The target is an antibiotic biosynthesis monooxygenase from the Terrabacteria group, or possibly one domain of it. Its site spans helices and neighbouring strands, where hydrophobic side chains lie among charged ones.

Target sequence: MYGLHGRIVATPGGGDALVALLLEGADGLADMESCRLYVISRDLKDPDAAWITEVWTDRAAHDASLKDERVREVIRRARPLIASMSDSMELVPVGGKGL

The starting binder is a 126-residue nanobody: QVQLVESGGGLVQAGGSLRLSCAASGNLSGIGLYGWYRQTPGSQRELVATILKIKDDSAGNTNYVDSVKGRFTISGDNAKNTVYLQMSSLKPEDTAVYYCNLWELLSLSRLAGEYWGQGTQVTVSS

In silico complex, binder last:
């Protein structure tokens, strides 16, 4: 399995709009069985920050998803809402509840 | 690793045109979201235009802020690893330092790199 975990900070006051857009993106993944987990979380310490946690069957499946036009549209719409991105990491999920 | 170098700035009269270039050294490992930003003294950098470039896709998807729609065009040349901003019908309020920015994404949750150019001055006289 292939995992991703990262933090996105919206422009000031833009946290709600960013989360709404990320949830739209997550809904577009519902028919992708290769995406095992896609969780959008608010940062408890910063109302303009969100976290994305992803688990895919493999890296190639994740990389192929970037060619999906629904994913590309979310990326295009997200860019003006994003002030910074940080704390990203690649992971090898080894198991756990919910997977 | 990617380095961005802007060029093409200068002094121009109102109504004139300039073409900014942003040459990138190196290759993207993911998708590239290029942007042109501008900044006046005492203000924050503002987004002007973006183009989404995907490694295996020749089509670029563009977006513009309302103040430049119809006057500015962002484009790319994959063979030269270069992004352009064609500016037409220039106004004195377009006077700023223009910066090229690149977000190299492996996903919305992973930024592989963020790169800024040094900036190029655009001055539009009345």
């Amino acid at each position: 399995m292939y995992g991703l975990h990262g933090r996105i900070v919206a422009t000031p006051g833009g946290g709600d709009a960013l989360v709404a857009l990320l949830l739209e993106g997550a809904d577009g993944l519902a028919d992708m069985e290769s995406c095992r987990l896609y969780v959008i979380s608010r940062d408890l310490k910063d109302p303009d920050a969100a976290w994305i946690t992803e688990v895919w069957t493999d890296r190639a499946a994740h990389d192929a998803s970037l060619k999906d036009e629904r994913v590309r549209e979310v990326i295009r719409r997200a860019r003006p809402l994003i002030a910074s991105m940080s704390d990203s990491m690649e992971l090898v999920p080894v198991g756990g509840k919910g997977l | 690793q990617v380095q961005l170098v802007e060029s093409g700035g200068g002094l121009v009269q109102a109504g004139g045109s300039l073409r900014l270039s942003c040459a990138a050294s190196g290759n993207l490992s993911g998708i590239g979201l290029y942007g042109w930003y501008r900044q006046t003294p005492g203000s924050q950098r503002e987004l002007v235009a973006t183009i989404l470039k995907i490694k295996d896709d020749s089509a670029g998807n563009t977006n513009y802020v309302d103040s430049v729609k119809g006057r500015f065009t962002i484009s790319g040349d994959n063979a030269k690893n270069t992004v352009y901003l064609q500016m037409s019908s220039l106004k004195p309020e377009d006077t700023a330092v223009y910066y090229c920015n690149l977000w190299e994404l492996l996903s919305l949750s992973r930024l592989a790199g963020e790169y800024w150019g040094q900036g190029t001055q655009v001055t539009v006289s009345s």

Structures and binding outcomes alike are predictions from a modelled interface, not measurements. Numbering runs sequentially along each chain rather than by an antibody scheme. Each round changes one residue of the incumbent, the best binder so far.

## Round 1: Ile54 to Val

Ile54 to Val, in CDR2, probably makes no difference to predicted binding. Valine is one carbon shorter but rests against target Arg72 just as isoleucine does, which may be all this pose requires. The starting design remains the incumbent.

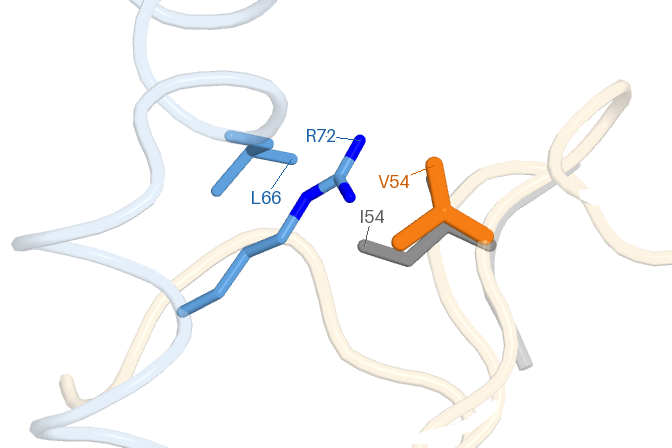
Ile54 to Val beside target Leu66 and Arg72, with the old side chain gray, the new one orange and target residues blue. The close-ups each come from a single predicted structure, whose polar contacts are dashed; the text counts only contacts that most of the models share.

## Round 2: Leu52 to Asp

The Leu52 to Asp variant is predicted to bind about as well as the incumbent. This CDR2 leucine lies against target Arg72 and Arg76; aspartate gives up the first and forms a salt bridge with the second. Gain and loss may cancel, and leucine stays.

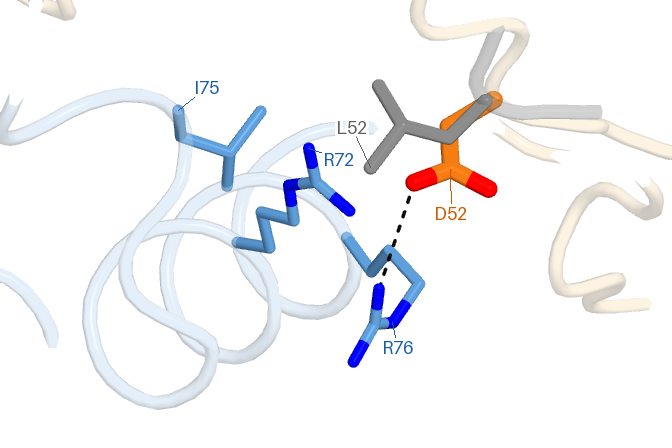
Leu52 to Asp, with target Arg72, Ile75 and Arg76.

## Round 3: Asp56 to Tyr

After Asp56 to Tyr, the computed affinity is about the same. Neither side chain at this CDR2 position keeps a steady hold on the target, which likely explains why such different chemistry matters so little. The change is dropped.

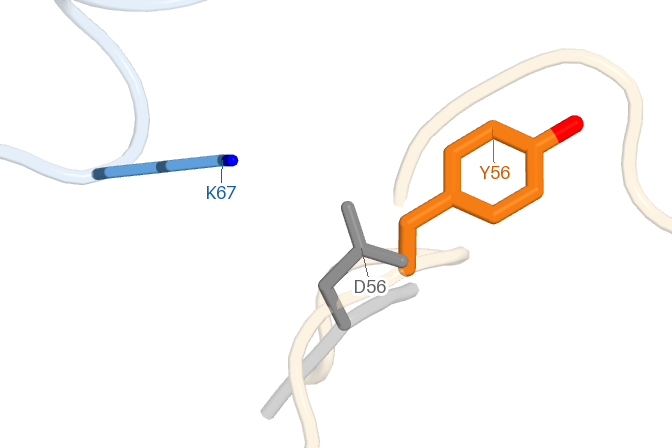
Asp56 to Tyr, with target Lys67.

## Round 4: Leu33 to Ile

Leu33 to Ile, in CDR1, is predicted to improve binding. Leucine touches target Arg79, while isoleucine reaches target Ile75 as well, and binder Leu108 gains contact with target Ala78. Moving the side chain's branch point seems to give a closer fit to this helix. The variant becomes the incumbent.

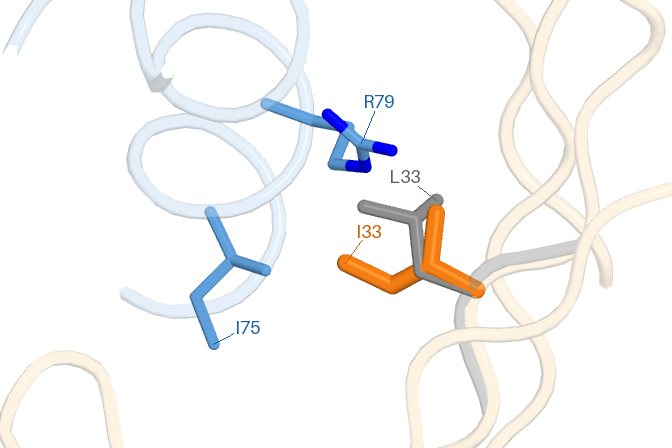
Leu33 to Ile, with target Ile75 and Arg79.

## Round 5: Asn101 to Met

Asn101 to Met, in CDR3, is expected to leave the nanobody less able to bind. Asparagine hydrogen-bonds to target Arg79, a role methionine is poorly equipped to fill. The variant cannot be placed reliably on the target, however, so that explanation is tentative. Asparagine stays.

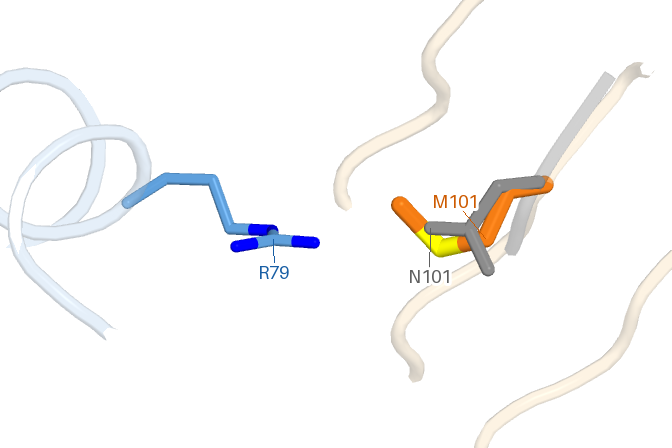
Asn101 to Met, with target Arg79.

## Round 6: Asp56 to Glu

After Asp56 to Glu, the modelled affinity is essentially unchanged. Aspartate only grazes target Lys67, and the longer glutamate merely brushes target Lys67 and Arg72. The opposite charges apparently never form a useful pair, and the incumbent stands.

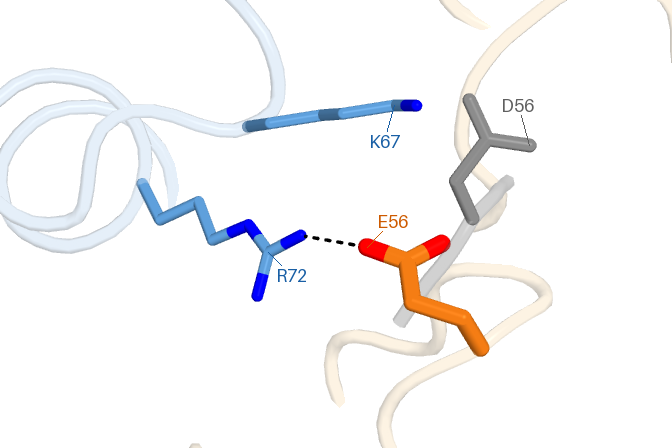
Asp56 to Glu near target Lys67 and Arg72, with the old binder laid onto the new pose.

## Round 7: Gly30 to Arg

Gly30 to Arg, in CDR1, improves predicted binding. Glycine makes no lasting contact, whereas arginine forms salt bridges with target Asp63 and Glu90, hydrogen-bonds to target Tyr2, and lies along target Arg59, His62 and Leu66. Pairing with the acids seems to outweigh the like charge of target Arg59. Elsewhere, binder Ile54 now meets target Leu66. Arg30 is carried forward.

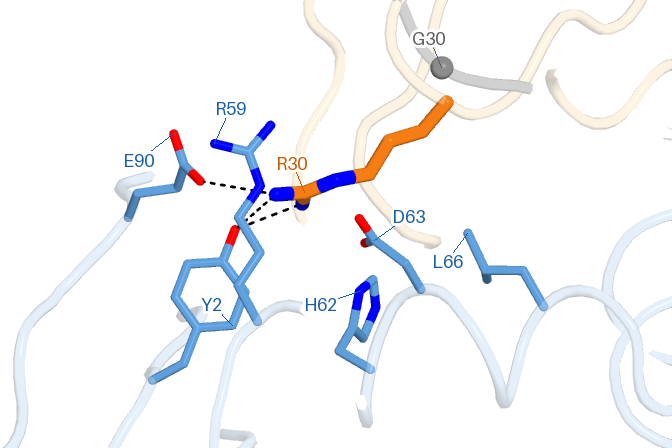
Gly30 to Arg, with target Tyr2, Arg59, His62, Asp63, Leu66 and Glu90.

## Round 8: Ile31 to Phe

The Ile31 to Phe variant is predicted to be far better able to bind. In the incumbent, this CDR1 isoleucine touches only target Leu66; phenylalanine spans target Leu66 and Ile75. Its broad ring plausibly fills the hydrophobic space between them. Binder Ser109 also settles against target Gly6 and Ile8, though some other contacts lapse. Phe31 is kept.

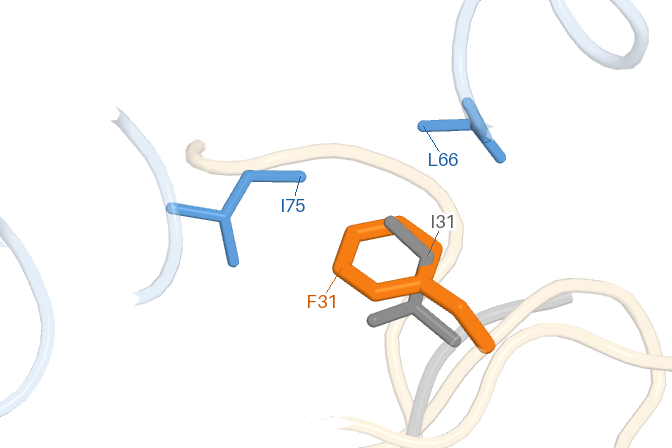
Ile31 to Phe, with target Leu66 and Ile75.

## Round 9: Asn101 to Met

After Asn101 to Met, now made in the updated incumbent, the computed affinity is far lower. Both side chains only skim target Arg79, and binder Asn61 loses a hydrogen bond to target Glu73. These contacts do not explain so large a drop. Asparagine is retained.

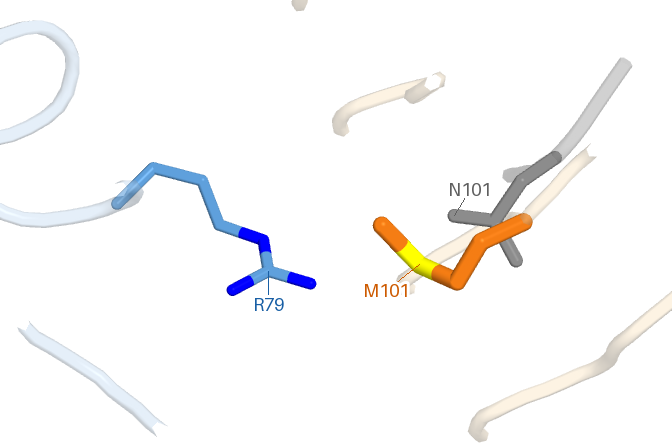
Asn101 to Met, with target Arg79.

## Round 10: Trp103 to Ile

Trp103 to Ile, in CDR3, is predicted to impair binding severely. Tryptophan covers target Arg79, Ile82 and Met85, while the variant has no trustworthy placement. Isoleucine is presumably too small to replace that wide, flat surface. Tryptophan stays.

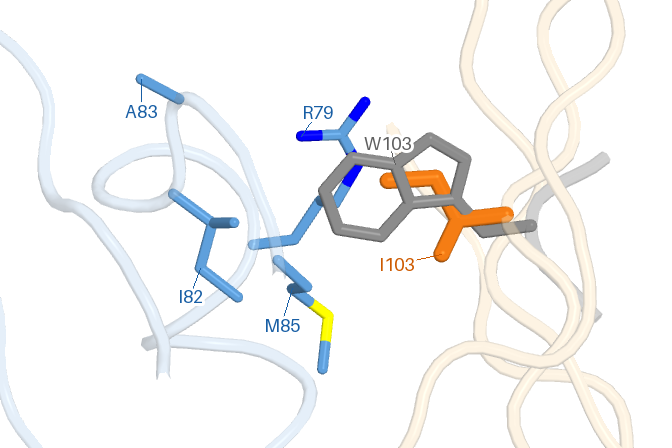
Trp103 to Ile, with target Arg79, Ile82, Ala83 and Met85.

## Round 11: Arg110 to Val

Arg110 to Val, in CDR3, is expected to leave the nanobody better able to bind. Arginine hydrogen-bonds to target Ser88 and stretches along target Met89 and Glu90. Valine gives up those bonds and nestles against target Leu4, His5 and Ser88, suggesting that a compact nonpolar group suits this strand surface. Hydrogen bonds also appear from binder Arg30 to target His62 and from binder Ser107 to target Glu54. Val110 joins the incumbent.

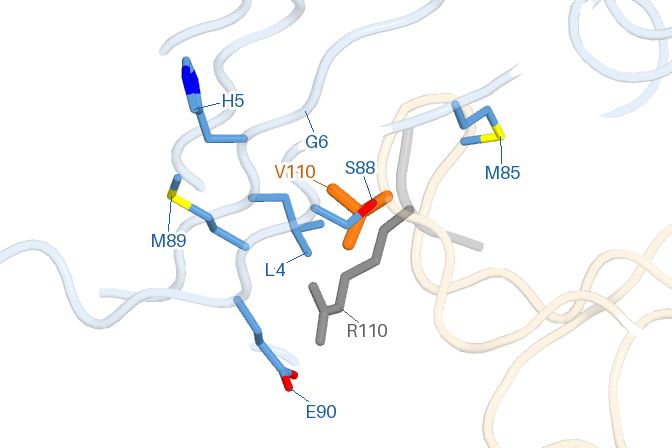
Arg110 to Val, with target Leu4, His5, Ser88, Met89 and Glu90.

## Round 12: Ser109 to Glu

After Ser109 to Glu, in CDR3, the predicted affinity is about the same. Both residues touch target Gly6, Ile8 and Ile52. Glutamate also reaches target Glu54, whose hydrogen bond with binder Ser107 is lost. Repulsion between the acids may offset the added packing. Serine stays.

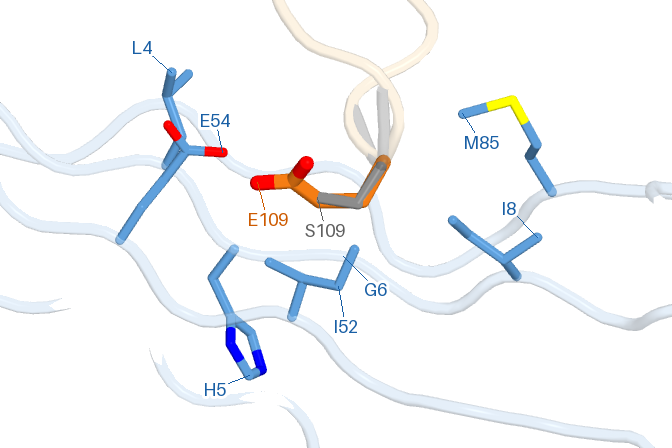
Ser109 to Glu, with target Gly6, Ile8, Ile52 and Glu54.

## Round 13: Arg30 to Ser

Arg30 to Ser weakens modelled binding. Serine has no steady partner, so the salt bridges to target Asp63 and Glu90 disappear, along with the hydrogen bonds to target Tyr2 and His62. It appears to lack the necessary reach and charge, and arginine remains.

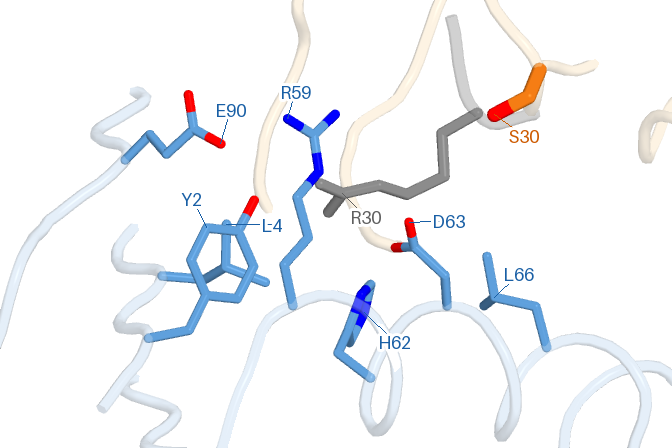
Arg30 to Ser, with target Tyr2, His62, Asp63 and Glu90.

## Round 14: Arg30 to Tyr

The Arg30 to Tyr variant is predicted to be less able to bind. Tyrosine is long enough to touch target Asp63 and Leu66 but reproduces none of arginine's salt bridges or hydrogen bonds. Bulk alone therefore seems insufficient here, and the incumbent stands.

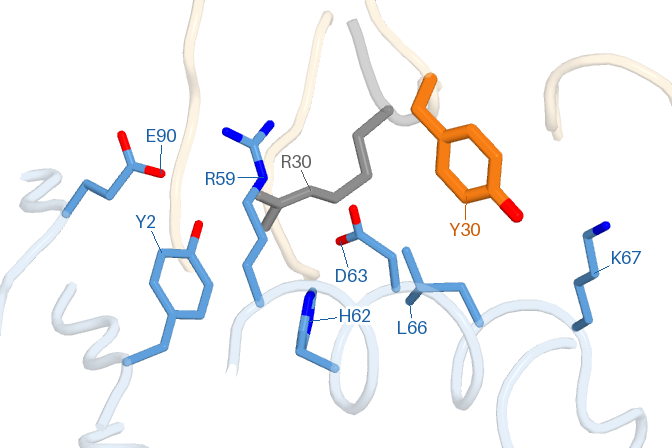
Arg30 to Tyr, with target Tyr2, Asp63, Leu66 and Glu90.

## Round 15: Leu106 to Gly

After Leu106 to Gly, in CDR3, the computed affinity is much lower. Leucine rests on target Glu90, whereas glycine scarcely reaches target His62 and Leu66. Binder Arg30 also loses contact with target Tyr2 and Arg59. Removing the side chain may both loosen the loop and unsettle that arginine. Leucine is kept.

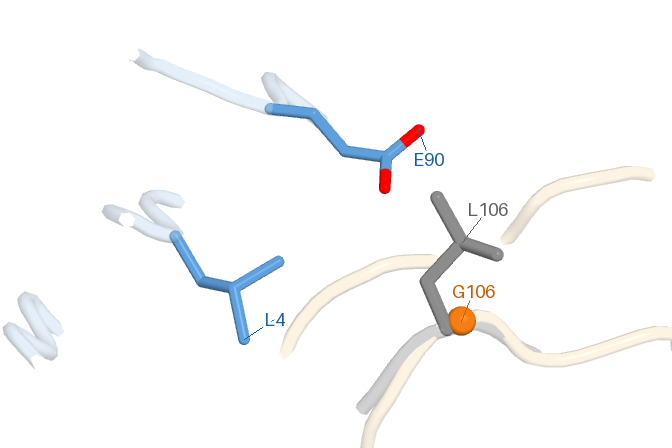
Leu106 to Gly, with target Leu4 and Glu90.

## Round 16: Leu111 to Ile

Leu111 to Ile, in CDR3, probably leaves predicted binding unchanged. Either isomer lies against target Met85, and the backbone hydrogen bond to target Ser88 persists. The exact branching seems unimportant here, and the change is not adopted.

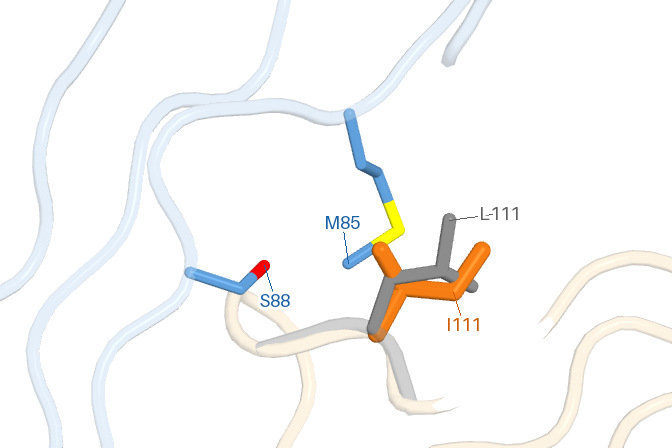
Leu111 to Ile, with target Met85 and Ser88.

## Round 17: Ser109 to Asn

Ser109 to Asn is expected to leave the nanobody less able to bind. Asparagine keeps serine's contacts with target Gly6, Ile8 and Ile52 and adds a hydrogen bond to the backbone of the last. The contacts do not account for the loss, nor does size alone, since the larger glutamate is tolerated. Serine stays.

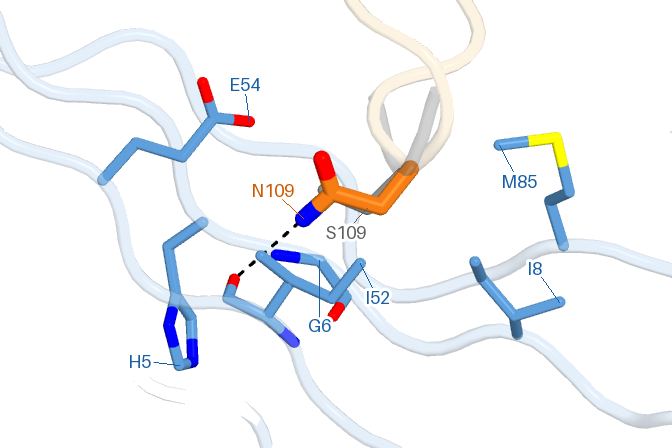
Ser109 to Asn, with target Gly6, Ile8 and Ile52.

## Round 18: Ile54 to Ala

After Ile54 to Ala, the modelled affinity is far lower. Isoleucine presses against target Leu66, but alanine only grazes target Arg72, and binder Arg30 loses its hold on target Tyr2 and Arg59. Alanine may be too small to support this region. Valine, tolerated in round 1, retains more bulk, though that comparison predates the contact with target Leu66. Isoleucine remains.

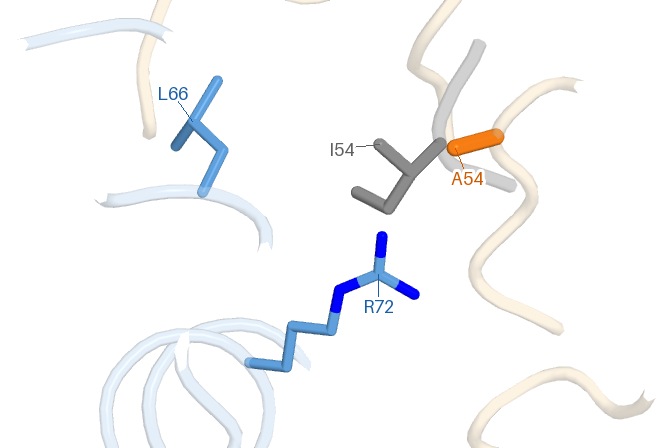
Ile54 to Ala, with target Leu66 and Arg72.

## The final design

The best design overall is the incumbent from round 11, combining Leu33 to Ile, Gly30 to Arg, Ile31 to Phe and Arg110 to Val. It is predicted to bind far better than the starting nanobody, and its interface is modelled with confidence.

Final sequence: QVQLVESGGGLVQAGGSLRLSCAASGNLSRFGIYGWYRQTPGSQRELVATILKIKDDSAGNTNYVDSVKGRFTISGDNAKNTVYLQMSSLKPEDTAVYYCNLWELLSLSVLAGEYWGQGTQVTVSS

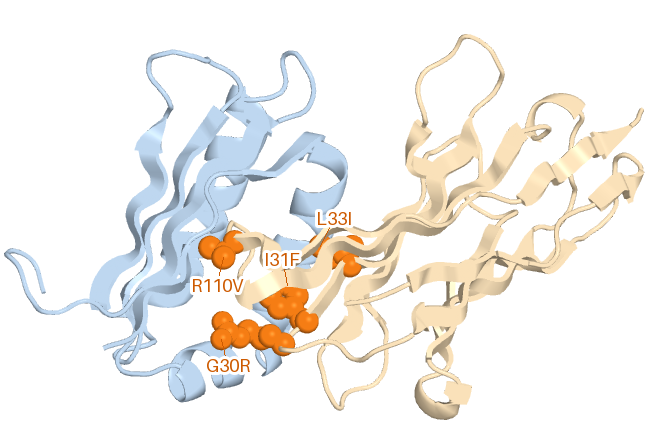
The whole final complex, with the target pale blue, the binder pale orange and side chains that differ from the start as orange spheres.

## What this target wants from a binder

In CDR1, the predictions favor a long, positive side chain at binder position 30, where arginine bridges target Asp63 and Glu90. Beside it they favor hydrophobic cover for target Leu66 and Ile75: an aromatic ring at binder position 31, isoleucine at 33 and a branched aliphatic residue at 54 in CDR2.

In the binder's CDR3, they favor the large ring of Trp103 over target Arg79, Ile82 and Met85, the bulk of Leu106 against target Glu90, and a compact, nonpolar Val110 by target Leu4. Binder Asn101 is worth preserving despite its slight contact. There is more latitude at binder position 56, and aspartate at 52, glutamate at 109 and isoleucine at 111 are each tolerated without predicted gain.

The changes to avoid in the binder are serine or tyrosine at 30, methionine at 101, asparagine at 109, and sharp reductions in size at 54, 103 or 106. An added hydrogen bond or salt bridge is no guarantee of better predicted binding; the models appear to reward it only when the surrounding fit is also good.